The target is methylated-DNA-[protein]-cysteine S-methyltransferase DNA binding domain-containing protein.

Target sequence: MDPTENQCDCTAAPSSPVSGSRATIEYVPVRTIATASQDVLDRVRAIPEGFVRTYGDLSPGAPRFTGTVLRTTTAEVPWWRVVRADGSLAKGARQRALLEAEGVPFAGARVDLRVARIPRDVEPA

Starting nanobody, numbered sequentially along the chain: EVQLVESGGGVVQPGGSLRLSCAASGFTISDANMYWYRQAAGIERELIASIMRSGRKFYVDSVKGRFTISRDNSENTMYLQMNSLRAEDTGLYYCASAVRDPSNPSTGRAYWGQGTLVTVSS

Predicted complex (target, then binder):
């Protein structure tokens, strides 16, 4: 076992190059995740009262990432304005009550996305 | 019965103005969130402006500063004043409202008008 602790480096994540030296590890995952998490939170904050966005709207191609961000954040954001792609609610009756208090229309158990969904990203006021 | 009827659309030159109206019946407009949408050919319907029950107004960036949403509670009518019109403003303009019928709470849903056509062309 070669424990190569090379301090000159080096490494921060494996698997790029060649030789028996430590690769320069691109520290992409952690910085990218932190920036992407903040971007998701900023987009949630930007959803105006009376409107919704879907998980995919907030993180295109990665709706599960939006869910992870909202489950793990301690930031105070209007999480109830985030709904599934079909308009269904992840947080049940509490989420519904918050949306109804804002006048969001429903079709049965689902938010009526034709009216309530903002069609594109909006910068914070 | 909830109904929304838009009017005021027409043909106008670039730089011109139009005022759209959305006459509401079957509910009081100050009790509902009210919306203007537009739909250009081949494009998904897009929100352009709204006025909430509270009176708070929202505009998308493409119309901010050119369009003004308002309501007149005595006429139960919402308006959209559109100034400095551009070719990309051409489309079918819909009003919508999120209304909950107190006598039938399971029908909390959106209502839409039929739309009024705005054409901006030289």
């Amino acid at each position: 076992m070669d424990p190569t602790e090379n301090q000159c480096d080096c490494t921060a994540a494996p698997s790029s190059p060649v030789s028996g030296s430590r690769a320069t590890i691109e520290y992409v995952p952690v910085r990218t995740i932190a920036t992407a998490s903040q971007d998701v939170l900023d987009r949630v904050r930007a959803i105006p009262e009376g409107f919704v966005r879907t998980y995919g709207d907030l993180s295109p191609g990665a709706p599960r990432f939006t869910g992870t961000v909202l489950r793990t954040t301690t930031a105070e954001v209007p999480w109830w304005r985030v709904v599934r792609a079909d308009g269904s609610l992840a947080k049940g009756a509490r989420q519904r009550a918050l949306l109804e208090a804002e006048g969001v229309p429903f079709a049965g158990a689902r938010v009526d996305l034709r009216v309530a969904r903002i069609p594109r990203d909006v910068e914070p006021a | 019965e909830v109904q929304l009827v838009e009017s005021g659309g027409g043909v106008v030159q670039p730089g011109g103005s139009l005022r759209l109206s959305c006459a509401a019946s079957g509910f009081t407009i100050s009790d509902a969130n009210m919306y203007w949408y537009r739909q250009a050919a081949g494009i998904e319907r897009e929100l352009i402006a709204s006025i909430m029950r509270s009176g708070r107004k929202f505009y998308v960036d493409s119309v901010k500063g050119r369009f003004t949403i308002s309501r007149d509670n005595s006429e139960n009518t919402m308006y959209l004043q559109m100034n400095s019109l551009r070719a990309e403003d051409t489309g079918l303009y819909y009003c919508a409202s999120a209304v909950r019928d107190p006598s039938n709470p399971s029908t909390g849903r959106a209502y839409w008008g039929q739309g009024t056509l705005v054409t901006v062309s030289s």

All structures and outcomes here are computed predictions rather than measurements, and real binding may differ.

The substitution S50M, in the nanobody's CDR2, is predicted to be very damaging. In the starting design, which serves as the template, Ser50 lies against the target's Phe51. With methionine the complex cannot be modelled reliably. The binder's Tyr35, Leu47 and Met52 gather around the same ring, so there may be no room for a long side chain.

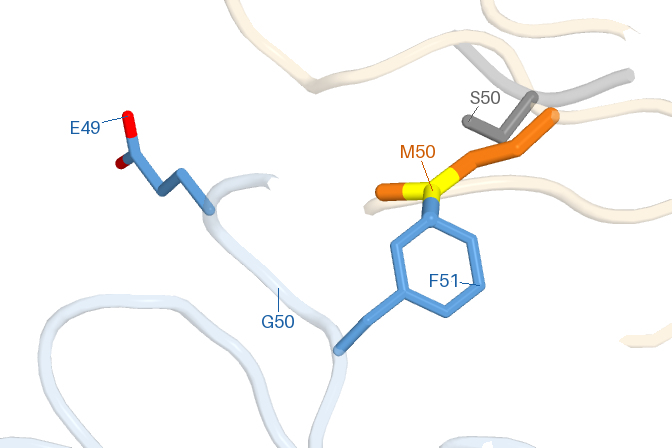
S50M beside target Glu49, Gly50 and Phe51, with the old side chain in gray, the new one in orange and target residues in blue. Only one of the repeated predictions is pictured each time, with dashes for its possible hydrogen bonds; the discussion ignores those that don't recur across predictions.

With S50I at the same position, the nanobody is predicted to bind far more weakly than the template. Isoleucine might seem a natural hydrophobic partner for the target's Phe51, yet no dependable binding arrangement emerges. It branches close to the backbone, and the two results together suggest that small size matters more here than hydrophobicity. Ser50 stays.

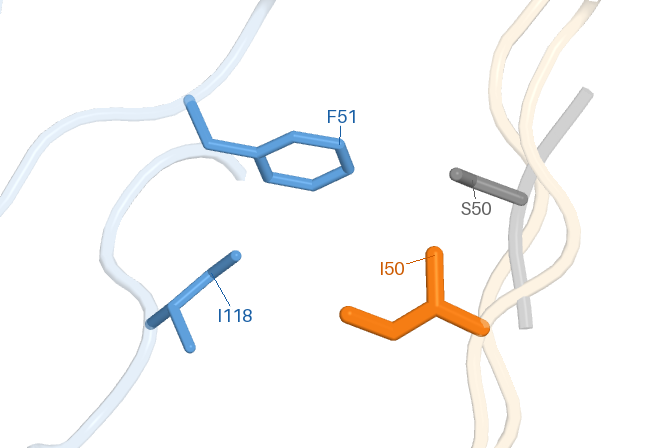
S50I with target Phe51 and Ile118.

In CDR3, A98H is predicted to weaken binding greatly. The methyl group of Ala98 rests on the target's Pro105, a compact nonpolar contact. The histidine variant has no trustworthy placement on the target, plausibly because a rigid, polar ring cannot fit where the methyl sits.

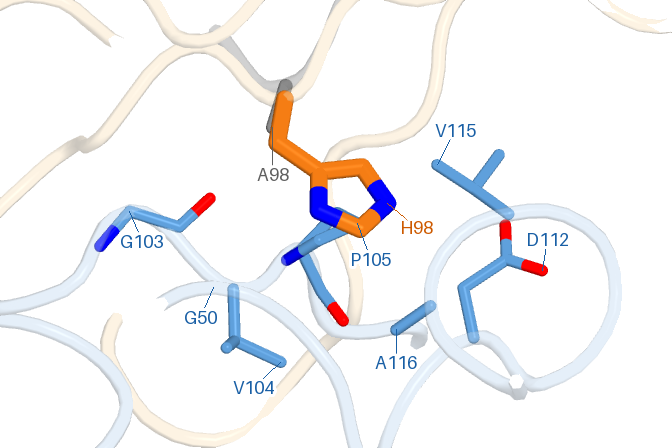
A98H laid onto the template's pose, with target residues including Pro105, Asp112 and Val115.

The A98M variant is far inferior by the score. Methionine is flexible and nonpolar, so it could in principle take over alanine's contact with the target's Pro105, but the modelled complex is again too uncertain to interpret. Added bulk, which it shares with histidine, is the likely problem, and the template keeps Ala98.

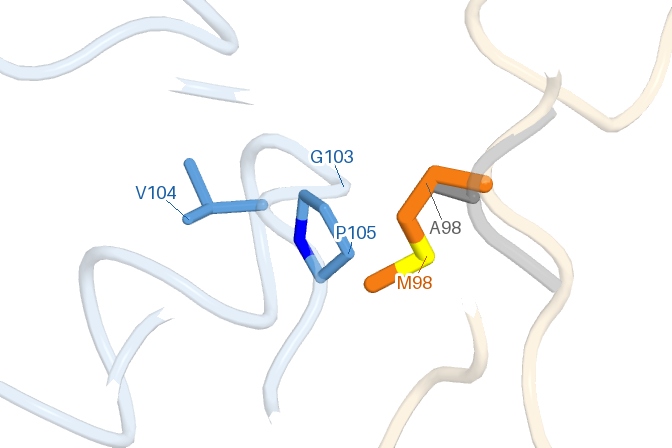
A98M near target Gly103, Val104 and Pro105.

Further along CDR3, G108W makes the modelled interaction much stronger. Gly108 offers only a main-chain hydrogen bond to the backbone of the target's Phe106. Tryptophan preserves that bond, lies against target Glu100, Gly103 and Pro105, and hydrogen-bonds to the Glu100 backbone. An indole seems well suited to this junction of helix and loop, with a flat face to cover it and an NH to offer a carbonyl.

Elsewhere, the binder's Lys57 gains a backbone hydrogen bond with the target's Ala125, and the binder's Tyr59 settles against that same residue. This variant becomes the template.

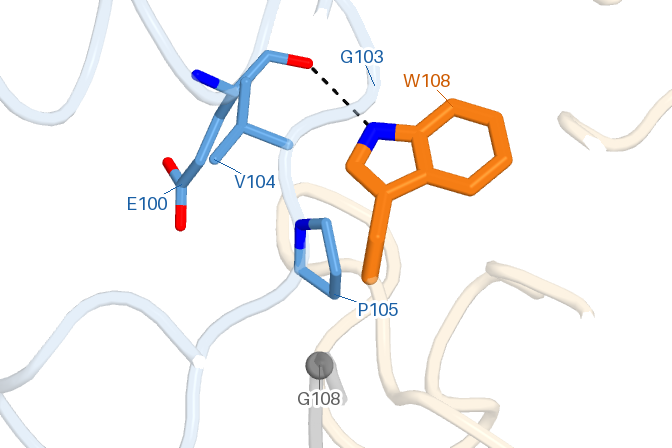
G108W with target Glu100, Gly103, Val104 and Pro105.

K57I, in CDR2, is predicted to be tolerated, with no clear gain. The backbone hydrogen bond to the target's Ala125 persists, as it needs no particular side chain. Isoleucine adds nonpolar contact with Ala125, and the binder's Lys64 bonds to the backbone of target Pro124. These additions lie at the end of the target chain, where mobility may limit their value. The template retains lysine.

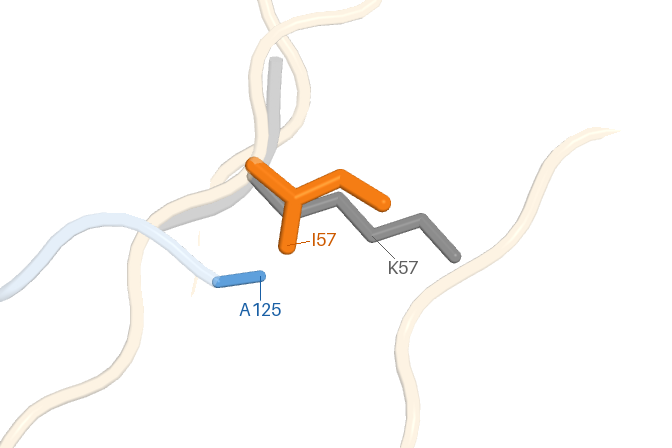
K57I next to target Ala125.

A110S leaves the modelled interaction about as strong as before. Like alanine, serine at this CDR3 position touches the target's Pro105 and Val115, and it adds a hydrogen bond to target Asp112.

Farther away, binder Arg56 engages target Glu49, binder Phe58 meets target Ile118, and binder Asp61 no longer sits near the like charge of target Glu123. However, the binder's Lys57 and Tyr59 let go of target Ala125. Gains and losses may cancel, and the substitution is not carried forward.

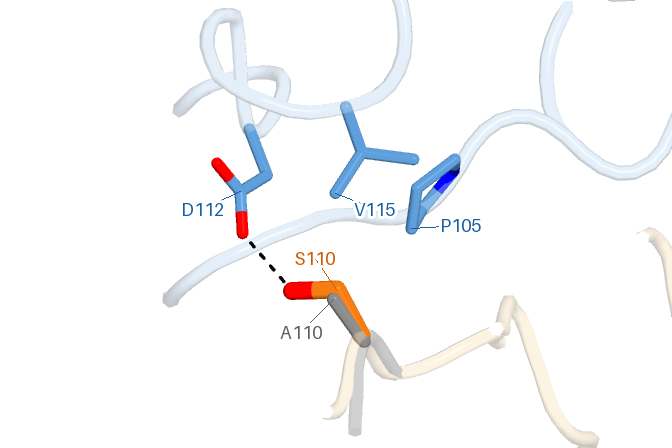
A110S among target Pro105, Asp112 and Val115.

With R109V, also in CDR3, the nanobody is predicted to bind more tightly. Arginine and valine both merely graze the target's Pro105 and Phe106, and the only other change is that binder Tyr37 stops packing against target Val115, so the contacts do not explain the gain. One possibility is that a β-branched residue steadies the loop between Trp108 and Ala110. The template now carries both G108W and R109V.

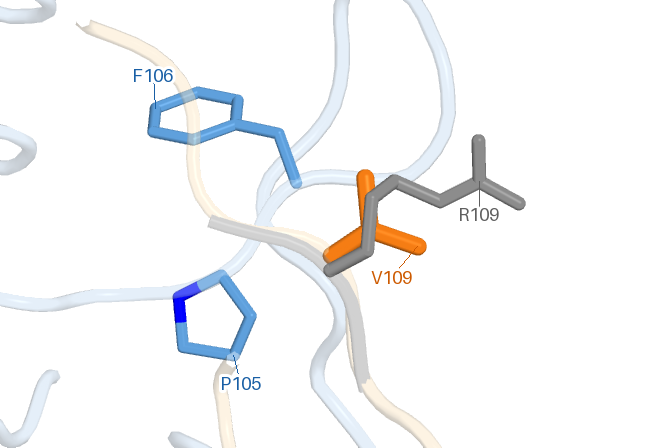
R109V beside target Pro105 and Phe106.

W108Y is neither superior nor inferior to this template by the score. Tyrosine maintains the contacts with target Gly103 and Pro105 and the backbone bond to Phe106. It gives up tryptophan's contacts with target Glu100 and Val104, including the Glu100 hydrogen bond, which suggests that these contribute little. Trp108 remains in the template.

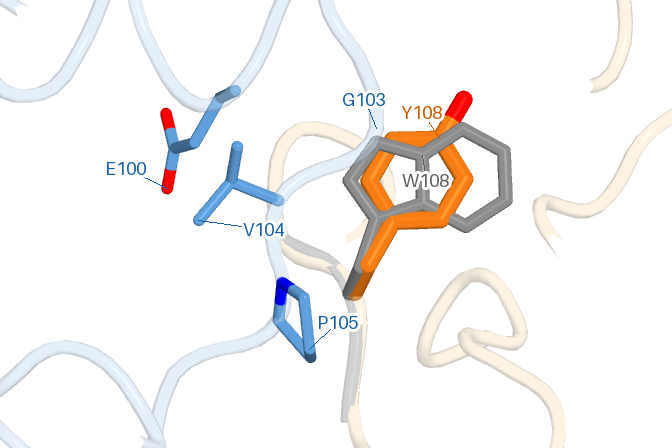
W108Y with target Glu100, Gly103, Val104 and Pro105.

The modelled interaction gets much weaker with A110F. Phenylalanine still touches the target's Pro105 and Val115, but the surrounding interface suffers. Binder Asn33 loses its hydrogen bond to the backbone of target Gly103, binder Tyr37 loses its bond to the backbone of target Arg114, and binder Tyr35 leaves Val115. A new contact between binder Met52 and target Glu49 does not compensate. The large ring probably wedges the surfaces apart where alanine or serine lets them meet, and Ala110 is kept.

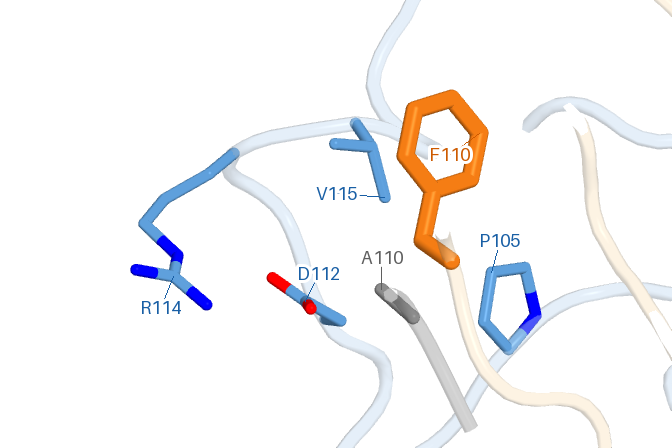
A110F among target Pro105, Asp112, Arg114 and Val115.

K57I, now made on the template containing Val109, is predicted to leave binding essentially unchanged. This time the backbone bond to target Ala125 disappears and isoleucine finds no lasting partner, while the neighbouring binder residue Arg56 packs against target Glu49 and forms a salt bridge with it. One substitution thus gives different contacts on two templates with the same outcome, suggesting an adaptable edge of the interface. Lys57 stays.

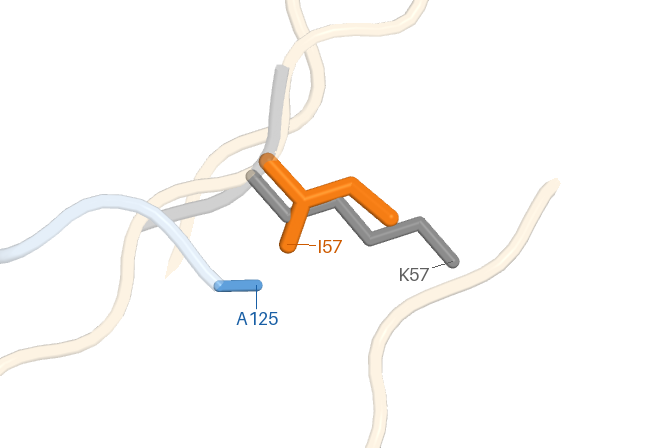
K57I and target Ala125.

The W108F substitution is predicted to be tolerated, without advantage. Phenylalanine covers target Gly103 and Pro105 and keeps the backbone bond to Phe106. The contacts with target Glu100 and Val104 go, as do those of binder Lys57 and Tyr59 with target Ala125. Since phenylalanine has no side-chain hydrogen bond donor, the useful feature at position 108 appears to be the aromatic ring itself. The template is unchanged.

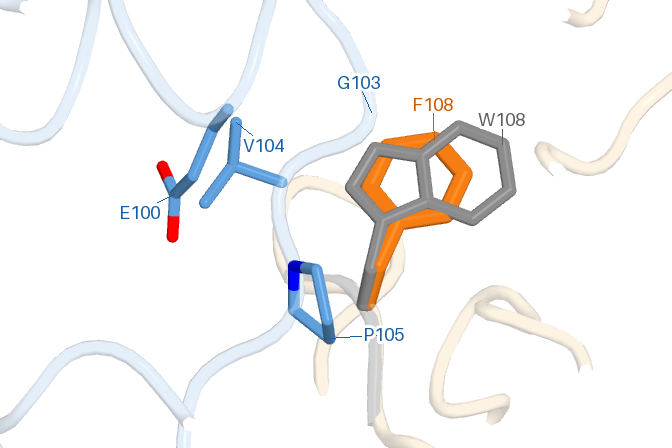
W108F with target Glu100, Gly103, Val104 and Pro105.

S106R, in CDR3, comes out about level with the template by the score. Serine only brushes the target's Glu100, and arginine does no more, forming no salt bridge despite its opposite charge. The side chain may be largely exposed to solvent, where charge attraction is screened. Ser106 is retained.

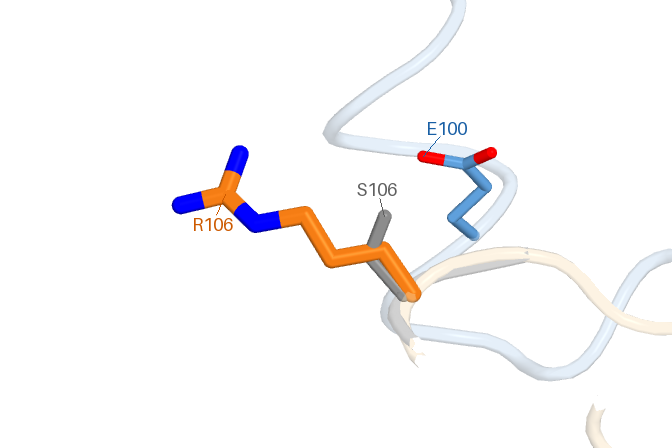
S106R near target Glu100.

At the adjacent position, T107Y is predicted to weaken binding sharply. Thr107 hydrogen-bonds to Arg96 and Glu100 on a target helix. Tyrosine loses these bonds, instead leaning on target Arg96 and Phe106 and bonding to the backbone of the target's Phe106 and Gly108. Both side chains carry a hydroxyl, but tyrosine holds it much farther out, probably too far to serve the same charged partners. Threonine stays.

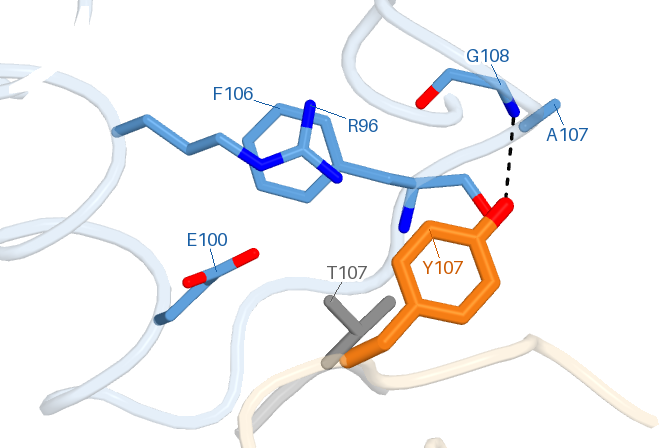
T107Y with target Arg96, Glu100, Phe106, Ala107 and Gly108.

The A98E variant is predicted to bind much more weakly. Where alanine fits against the target's Pro105, glutamate yields no credible model of the complex. Burying a charge beside proline could be costly, but histidine and methionine also fare badly here, so excess size is the simplest explanation for all three.

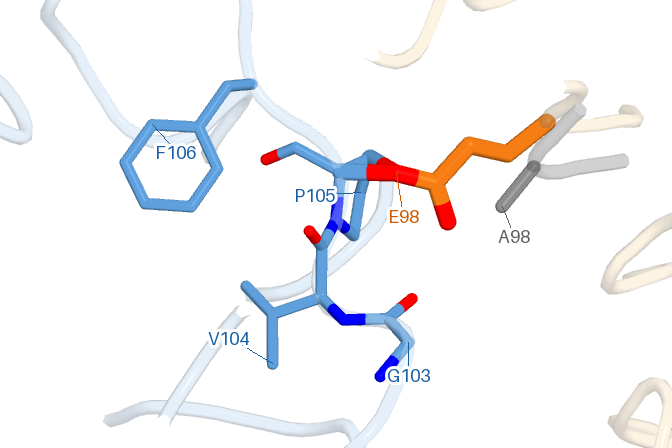
A98E near target Gly103, Val104, Pro105 and Phe106.

The best design of the series combines G108W and R109V, and it is predicted to bind far more tightly than the starting nanobody.

Final sequence: EVQLVESGGGVVQPGGSLRLSCAASGFTISDANMYWYRQAAGIERELIASIMRSGRKFYVDSVKGRFTISRDNSENTMYLQMNSLRAEDTGLYYCASAVRDPSNPSTWVAYWGQGTLVTVSS

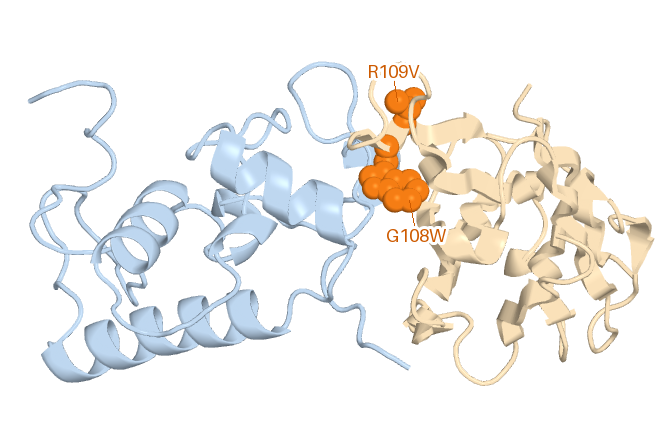
The whole final complex, with the target in pale blue, the binder in pale orange and the side chains of Trp108 and Val109 as orange spheres.

The predictions favor a binder whose CDR3 fits closely around the target loop from Gly103 to Phe106. Binder position 108 does best with an aromatic ring over target Gly103 and Pro105, and tryptophan, tyrosine and phenylalanine serve about equally. Position 107 suits a short polar side chain, threonine, that bonds to target Arg96 and Glu100. Valine is preferred to arginine at 109, although it makes little contact. The other binder residues facing Pro105 should stay small, with alanine at 98 and alanine or serine at 110.

Around this centre, the modelled binder covers target Phe51 with Tyr35, Leu47, Met52 and Phe58, and target Val115 with Tyr35, Ala110 and Trp112. Its Asn33, Tyr37 and Arg53 hydrogen-bond to the target backbone. Apart from Ala110, these residues are not varied, so their importance is inferred from contacts alone. The substitutions tried at binder positions 57 and 106 make little difference. What the predictions disfavor most is added bulk at binder positions 50, 98 and 110, even when it is hydrophobic, and the exchange of Thr107's hydrogen bonds for the contacts of a large ring.